Designing a minibinder against an Rpn family nuclease

The target is an Rpn family recombination-promoting nuclease, also annotated as a putative transposase. The sequence used here may be a single domain of it.

Target sequence: MEEYILSNEFQKLTIKDSFMFAAVMSDEEQCRKLLEIALDMKILSVRVITEKTFSYHPDYHGVRLDVFAVENDTQRHFNVEMQVERPKSLPRRTRYYHSQMDMDLLAAGADYNLLPNTYVIFICDFAIFHSGPRLYRYTFHNRCDEDGRVLDDGHITILLSVTVQPAELLPAKIHLKSPSAMGFLHS

The site combines helices, strands and loops, with both hydrophobic and charged side chains. Facing it is a minibinder of 63 residues in three helices.

Starting binder: MPLTREEREEEAAARRIAEILAKLRAARSLTELFDTHRELVEAYDEYLERTGRPIDIVARLRR

This is the structural model for those sequences.
Amino acid sequence: MEEYILSNEFQKLTIKDSFMFAAVMSDEEQCRKLLEIALDMKILSVRVITEKTFSYHPDYHGVRLDVFAVENDTQRHFNVEMQVERPKSLPRRTRYYHSQMDMDLLAAGADYNLLPNTYVIFICDFAIFHSGPRLYRYTFHNRCDEDGRVLDDGHITILLSVTVQPAELLPAKIHLKSPSAMGFLHS
Amino acid sequence: MPLTREEREEEAAARRIAEILAKLRAARSLTELFDTHRELVEAYDEYLERTGRPIDIVARLRR
Repeated sequence: MEEYILSNEFQKLTIKDSFMFAAVMSDEEQCRKLLEIALDMKILSVRVITEKTFSYHPDYHGVRLDVFAVENDTQRHFNVEMQVERPKSLPRRTRYYHSQMDMDLLAAGADYNLLPNTYVIFICDFAIFHSGPRLYRYTFHNRCDEDGRVLDDGHITILLSVTVQPAELLPAKIHLKSPSAMGFLHS
Repeated sequence: MPLTREEREEEAAARRIAEILAKLRAARSLTELFDTHRELVEAYDEYLERTGRPIDIVARLRR
């Protein structure tokens, strides 16, 4: 066997990265900090909602890798997962996670105005798309095909690639997102 | 009672993990977070290989 421990250890480290991420993110301050940095949003505090006790272990039996958090003041709902291998169906997994959050809330009655904004965030150790520009962050909303307006349905999907230099390392003019300061944005 | 060699090595590995967790708590950028996270995984793998026992990372983060 020419493939030796290093090759298997790289694959195990990849799986262990996801497991360690979920364990660390169960700490509410670490979760808050990651979300604030990764999303470029102000987040005062979150609670991490878990139905099971997380434990870091090399064996992955029955361990959930996504972290579910709710922001205490705004009630924004976040589902965060580190992805170290490109799954075949990542877009459909984001749809599934949004659906899980929505279904938990439907039992509260018929008032759809009570549905909170839900964020599904994948942090990936690979380029998100094989073609086009390699972006650090892709943000998806339901958008009208005809006029480009966003449907304010509260579903936000964010795919981040840690293989790409964040925009924060580019010149400041490119990173400025204040509408009043710039008047326009270059992308 | 003085620590055995194995006990000293285990304590040193645990101290390394505690130092990395302190770096993780202090991180202020995504780059720092992920660099430190990878360091944590490496240190944890070395610790687990040496000791054969998992540790509770969450409990250590609270310290």

At the outset, the binder's second helix lies across target Met20, Phe21, Leu34, Met82 and Ile123, while its first and third helices both reach target Val24. All structures and outcomes that follow are computed predictions, assessed at the interface, and none is measured. Each variant is made from the current lead and compared with it.

1. In helix 2 of the starting binder, Phe34 rests on target Met82, Ile123 and Val162. His37 touches target Met20 and Phe21 and hydrogen-bonds to the backbone of Asp17, while binder Arg38 has no lasting partner. What is the verdict on Phe34Val, His37Ala and Arg38Lys together? Result: Predicted to be beneficial, and this becomes the current lead. Val34 meets target Leu13 and Met82, and Ala37 only grazes Met20 and Phe21. Lys38 forms a salt bridge with target Asp17 and a hydrogen bond to the backbone of Lys12. Binder Leu30 trades target Ile37 for Ile123 and Val162. Smaller side chains may let the helix settle differently, but no single mutation can take the credit.

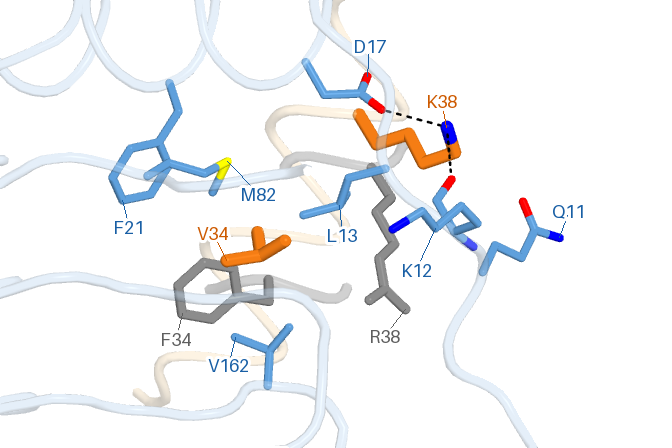
Phe34Val and Arg38Lys, with old side chains gray, new ones orange, and target residues including Lys12, Leu13, Asp17 and Met82 blue. In every panel, a dashed line is a polar contact in that particular model; a bond that most other predictions lack is treated as absent in the text.

2. Binder Leu24, in helix 1, lies against target Val24, and its backbone hydrogen-bonds to target Lys33. Does Leu24Arg give tighter, looser or the same binding? Result: About the same in the prediction, so the current lead stays. Arg24 still touches Val24 and now hydrogen-bonds to target Gln30 in place of Lys33. Arginine's long hydrocarbon stem probably stands in for leucine.

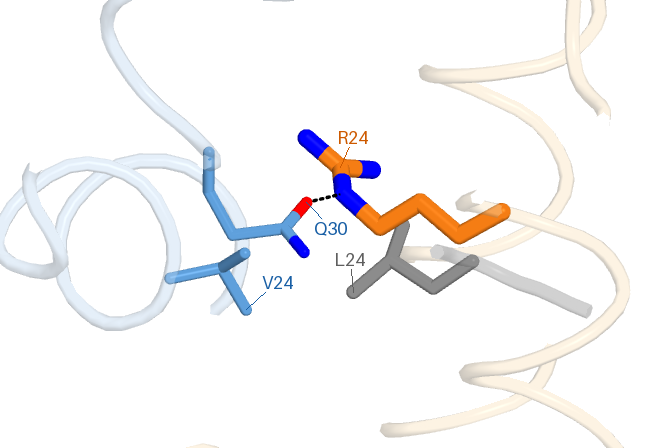
Leu24Arg with target Val24 and Gln30.

3. Binder Arg62, in helix 3, makes a salt bridge with target Asp27. Does Arg62Ala strengthen or weaken the complex? Result: It greatly weakens the modelled complex and is dropped. The binder can no longer be placed reliably on the target. Alanine cannot form the salt bridge, though that alone may not explain so large a change.

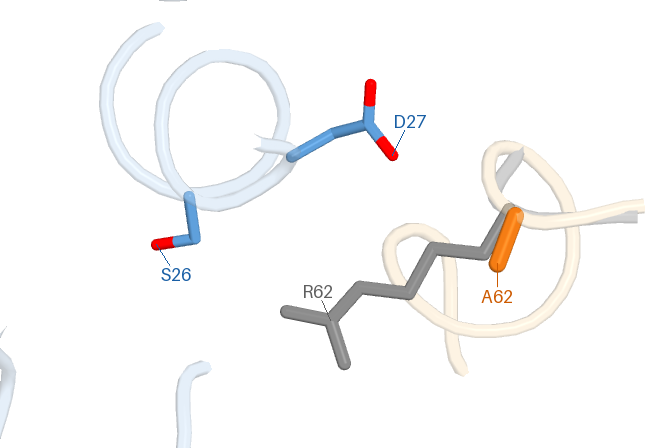
Arg62Ala with target Ser26 and Asp27.

4. Binder Lys38 engages target Asp17 and Lys12, whereas Pro54 and Asp56, in the loop before helix 3, have no persistent target contact. How does binding shift, if at all, with Lys38Arg, Pro54Phe and Asp56Gly? Result: Predicted binding shifts sharply downward, with no dependable arrangement of the complex, and the variant is discarded. Removing a proline and adding a glycine could loosen the loop, but this variant cannot separate the three effects.

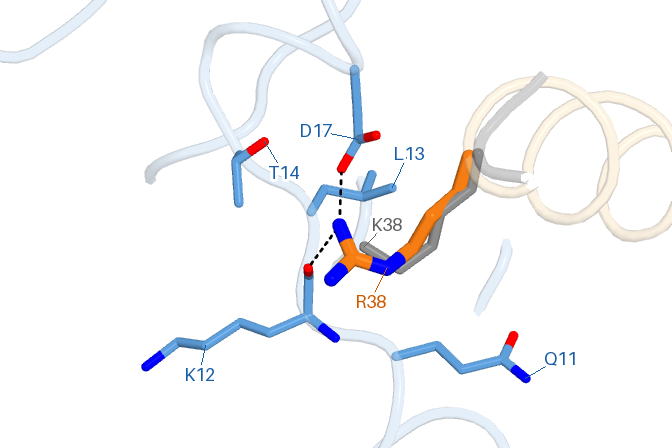
Lys38Arg with target Gln11, Lys12, Leu13, Thr14 and Asp17.

5. The backbone of binder Arg25 hydrogen-bonds to target Lys33. In helix 2, Val34 touches target Leu13 and Met82, and Val41 touches target Lys16 and Met20. Is the binder worse than the current lead after Arg25Gln, Val34Leu and Val41Tyr? Result: Yes, it is predicted to bind far worse and is set aside. Its position on the target becomes uncertain. Larger side chains at 34 and 41 may crowd the helix's contact face, although Gln25 could also contribute.

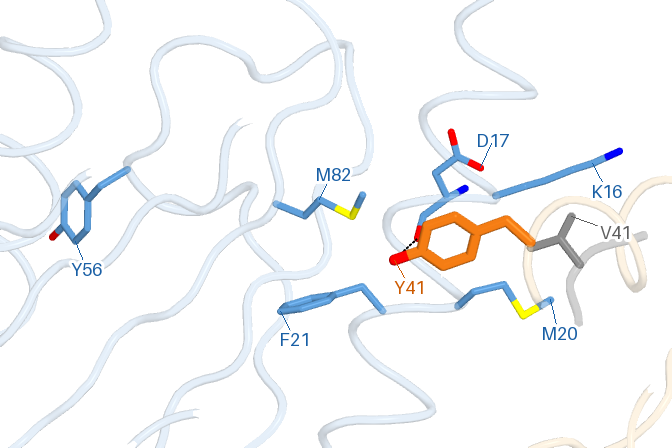
Val41Tyr with target residues including Lys16, Asp17, Met20 and Tyr56.

6. Binder Val58, in helix 3, just brushes target Ala23 and Ser26. What is the verdict on Val58Phe? Result: Strongly detrimental in the prediction, so valine stays. No trustworthy binding geometry emerges. A light contact need not mean spare room, and the aromatic ring may simply not fit.

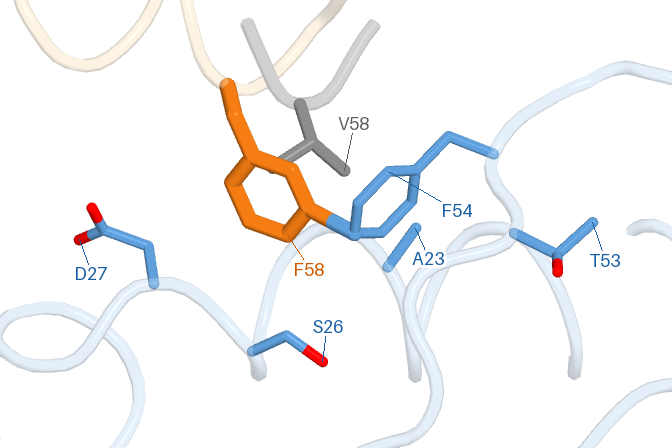
Val58Phe with target residues including Ala23, Ser26 and Asp27.

7. In helix 2, binder Leu30 nestles among target Ile123, Tyr136, Leu160 and Val162. Binder Leu33 meets target Leu34, and binder Leu40 meets target Met20. Is binding tighter, looser or the same with Leu30Phe, Leu33Phe and Leu40Phe? Result: Far looser, as computed, and the leucines remain. The model finds no convincing placement. All three positions stay hydrophobic, which suggests a problem of size or shape at one or more of them.

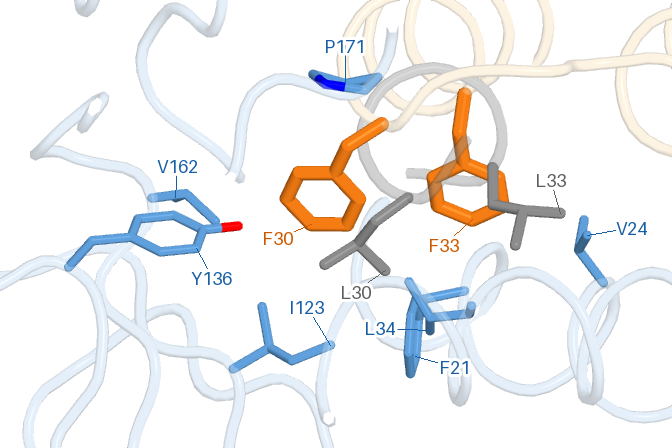
Leu30Phe and Leu33Phe with target residues including Leu34, Ile123, Tyr136 and Val162.

8. Return to binder Arg62 and its salt bridge with target Asp27. Does Arg62Tyr strengthen or weaken the complex? Result: It weakens the predicted complex severely and is not kept. Like alanine, tyrosine leaves the docking uncertain, so a large polar side chain is apparently not enough to replace arginine.

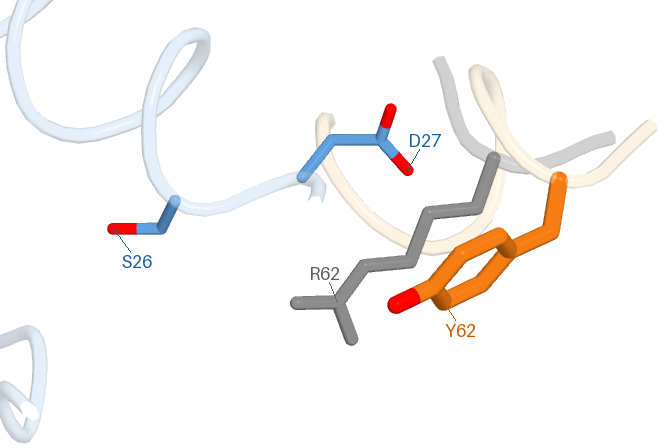
Arg62Tyr with target Ser26 and Asp27.

9. Binder Leu30 occupies the hydrophobic patch around target Ile123, Ala37 lightly touches target Met20 and Phe21, and Leu40 leans on Met20. Which way, if any, does binding move with Leu30Tyr, Ala37Leu and Leu40Ala? Result: Computed binding moves steeply downward, and the current lead stands. There is no reliable structure to inspect. Crowding at 30 or 37, a buried tyrosine hydroxyl and lost packing at 40 are all plausible causes.

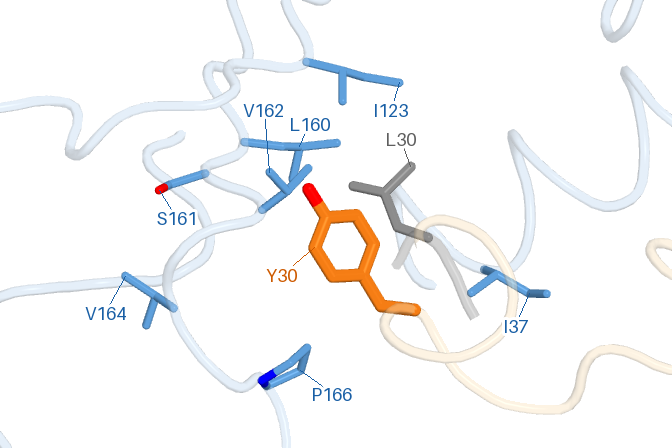
Leu30Tyr with target residues including Ile37, Ile123, Leu160 and Val162.

10. Binder Leu30 sits in that same patch, Leu40 touches target Met20, and Tyr44 touches target Met20 and Tyr56. Do Leu30Phe, Leu40Ile and Tyr44Phe make a worse binder than the current lead? Result: Yes, a much worse one by prediction, with no settled position, and it is dropped. Every variant with an aromatic residue at 30 has fared badly, hinting that the patch prefers leucine. Each also changes position 40, however, so the cause remains open.

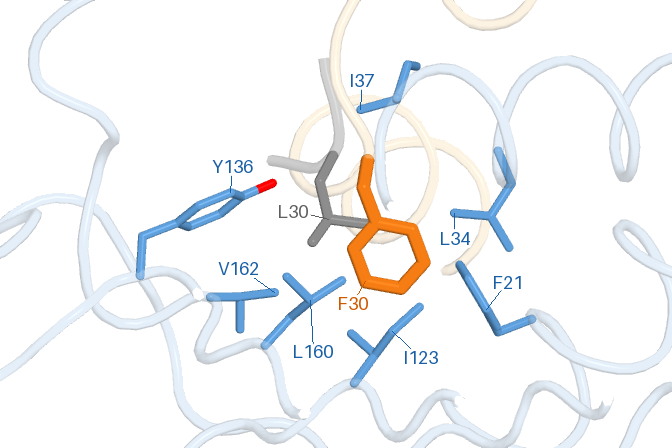
Leu30Phe, laid onto the earlier design's pose, with target residues including Ile123, Tyr136, Leu160 and Val162.

11. Binder Asp56 lies in the loop between helices 2 and 3, without a regular target partner. What is the verdict on Asp56Gly alone? Result: Predicted to be highly detrimental, so aspartate stays. The bound arrangement becomes unreliable, which the contacts do not explain. Glycine may make the loop too flexible to position helix 3. This mutation could be enough to account for variant 4.

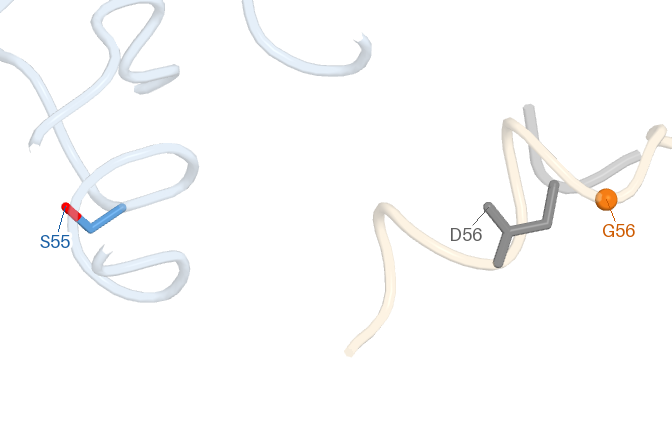
Asp56Gly with target Ser55.

12. Binder Leu33 touches target Leu34, Tyr44 lies on target Met20 and Tyr56, and Arg62 pairs with target Asp27. Do Leu33Val, Tyr44Glu and Arg62Ile give tighter, looser or the same binding? Result: Much the same, as modelled, and the current lead is retained. Val33 keeps the Leu34 contact, Glu44 only skims Met20, and Ile62 has no stable partner. Binder Leu24 gains target Gln30 but loses its Lys33 hydrogen bond, Ile57 gains target Met20, and Leu61 loses target Asp27. The salt bridge at 62 is therefore dispensable in this combination, perhaps because the new packing compensates.

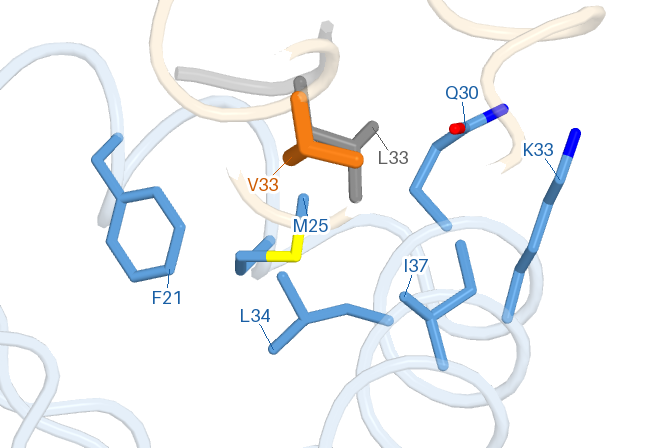
Leu33Val with target residues including Phe21, Met25, Leu34 and Ile37.

13. Binder Lys38 contacts target Asp17 and Lys12, Val41 contacts target Lys16 and Met20, and Asp56 has no steady partner. Do Lys38Arg, Val41Ile and Asp56Gly strengthen or weaken the complex? Result: They greatly weaken the computed complex, leaving its geometry unresolved, and none is carried forward. Asp56Gly is very damaging by itself, so we learn little about the two conservative mutations.

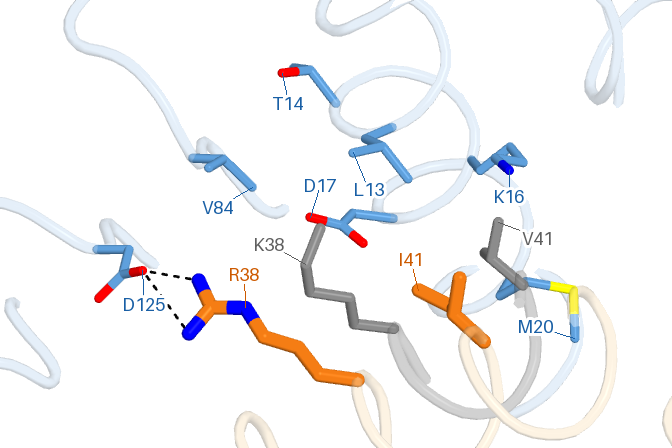
Val41Ile and Lys38Arg with target residues including Lys16, Asp17, Met20 and Asp125.

14. Binder Arg25, near the end of helix 1, hydrogen-bonds through its backbone to target Lys33. How does binding shift, if at all, with Arg25Lys? Result: Predicted binding shifts upward, and this variant becomes the current lead. Lys25 keeps the positive charge and the same backbone hydrogen bond. The contacts do not explain the gain.

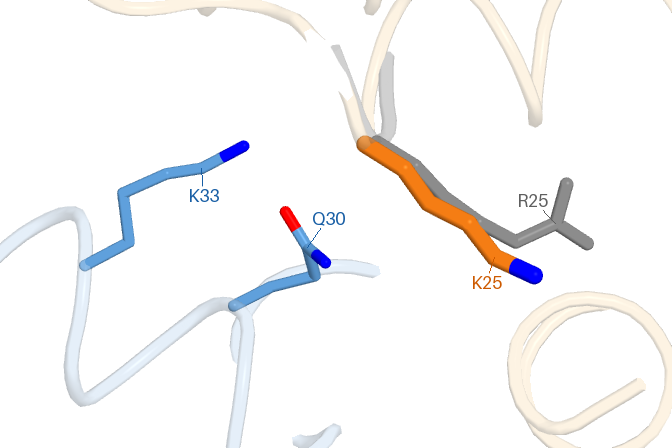
Arg25Lys with target Gln30 and Lys33.

15. Binder Val41, in helix 2, presses against target Lys16 and Met20. Is the binder worse than the current lead after Val41Ala? Result: No, it is predicted to bind better and takes over as the current lead. Ala41 keeps both partners while the binder shifts on the target. Binder Val34 exchanges target Leu13 for Val162, and Tyr44 gains target Phe10. Lys38 gives up its Lys12 hydrogen bond and moves its salt bridge from target Asp17 to Asp125. Alanine is smaller and favors helices more than valine does, which may help helix 2 seat itself.

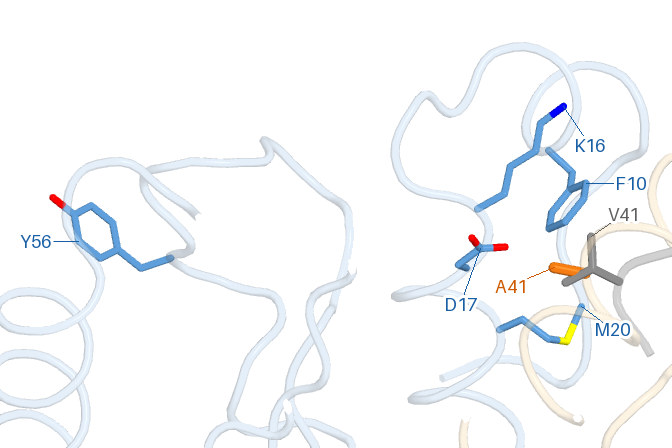
Val41Ala with target Phe10, Lys16, Asp17, Met20 and Tyr56.

The best design overall is variant 15, carrying Arg25Lys, Phe34Val, His37Ala, Arg38Lys and Val41Ala. It is predicted to bind far better than the starting binder, and its interface is modelled with confidence.

Final binder: MPLTREEREEEAAARRIAEILAKLKAARSLTELVDTAKELAEAYDEYLERTGRPIDIVARLRR

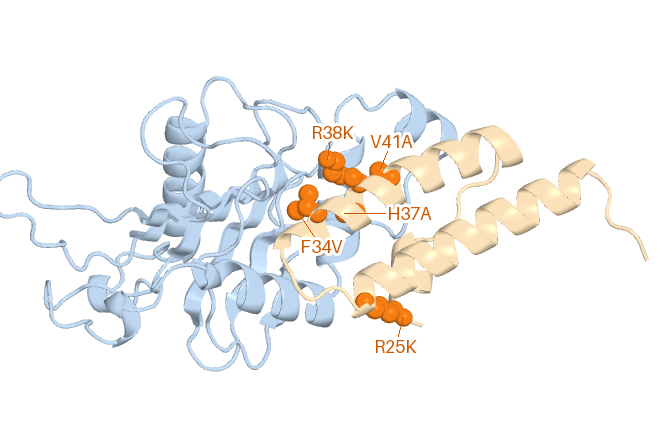
The final complex, with the target pale blue, the binder pale orange and the side chains that differ from the start as orange spheres.

What, then, does this target want? The predictions favor an interface carried by helix 2, with aliphatic side chains on the hydrophobic surface. Binder Leu30 sits against target Ile123, Tyr136, Leu160 and Val162, Leu33 against Met25 and Leu34, Val34 against Met82 and Val162, and Leu40 against Met20. They favor alanine at 41 and, as part of a joint change, valine at 34, alanine at 37 and lysine at 38 within reach of a target aspartate.

Around this core, binder Tyr44 and Leu48 cover target Phe10, Asp45 pairs with target Lys16, and the backbone at binder positions 24, 25 and 27 holds target Lys33. In helix 3, Ile57 and Leu61 add packing on target Met20 and Val24, and Arg62 pairs with target Asp27.

The predictions argue against glycine at binder position 56, phenylalanine at 58, and alanine or tyrosine at 62. They also discourage added bulk along the contact face of helix 2, especially aromatic rings, though that warning rests only on combined mutations.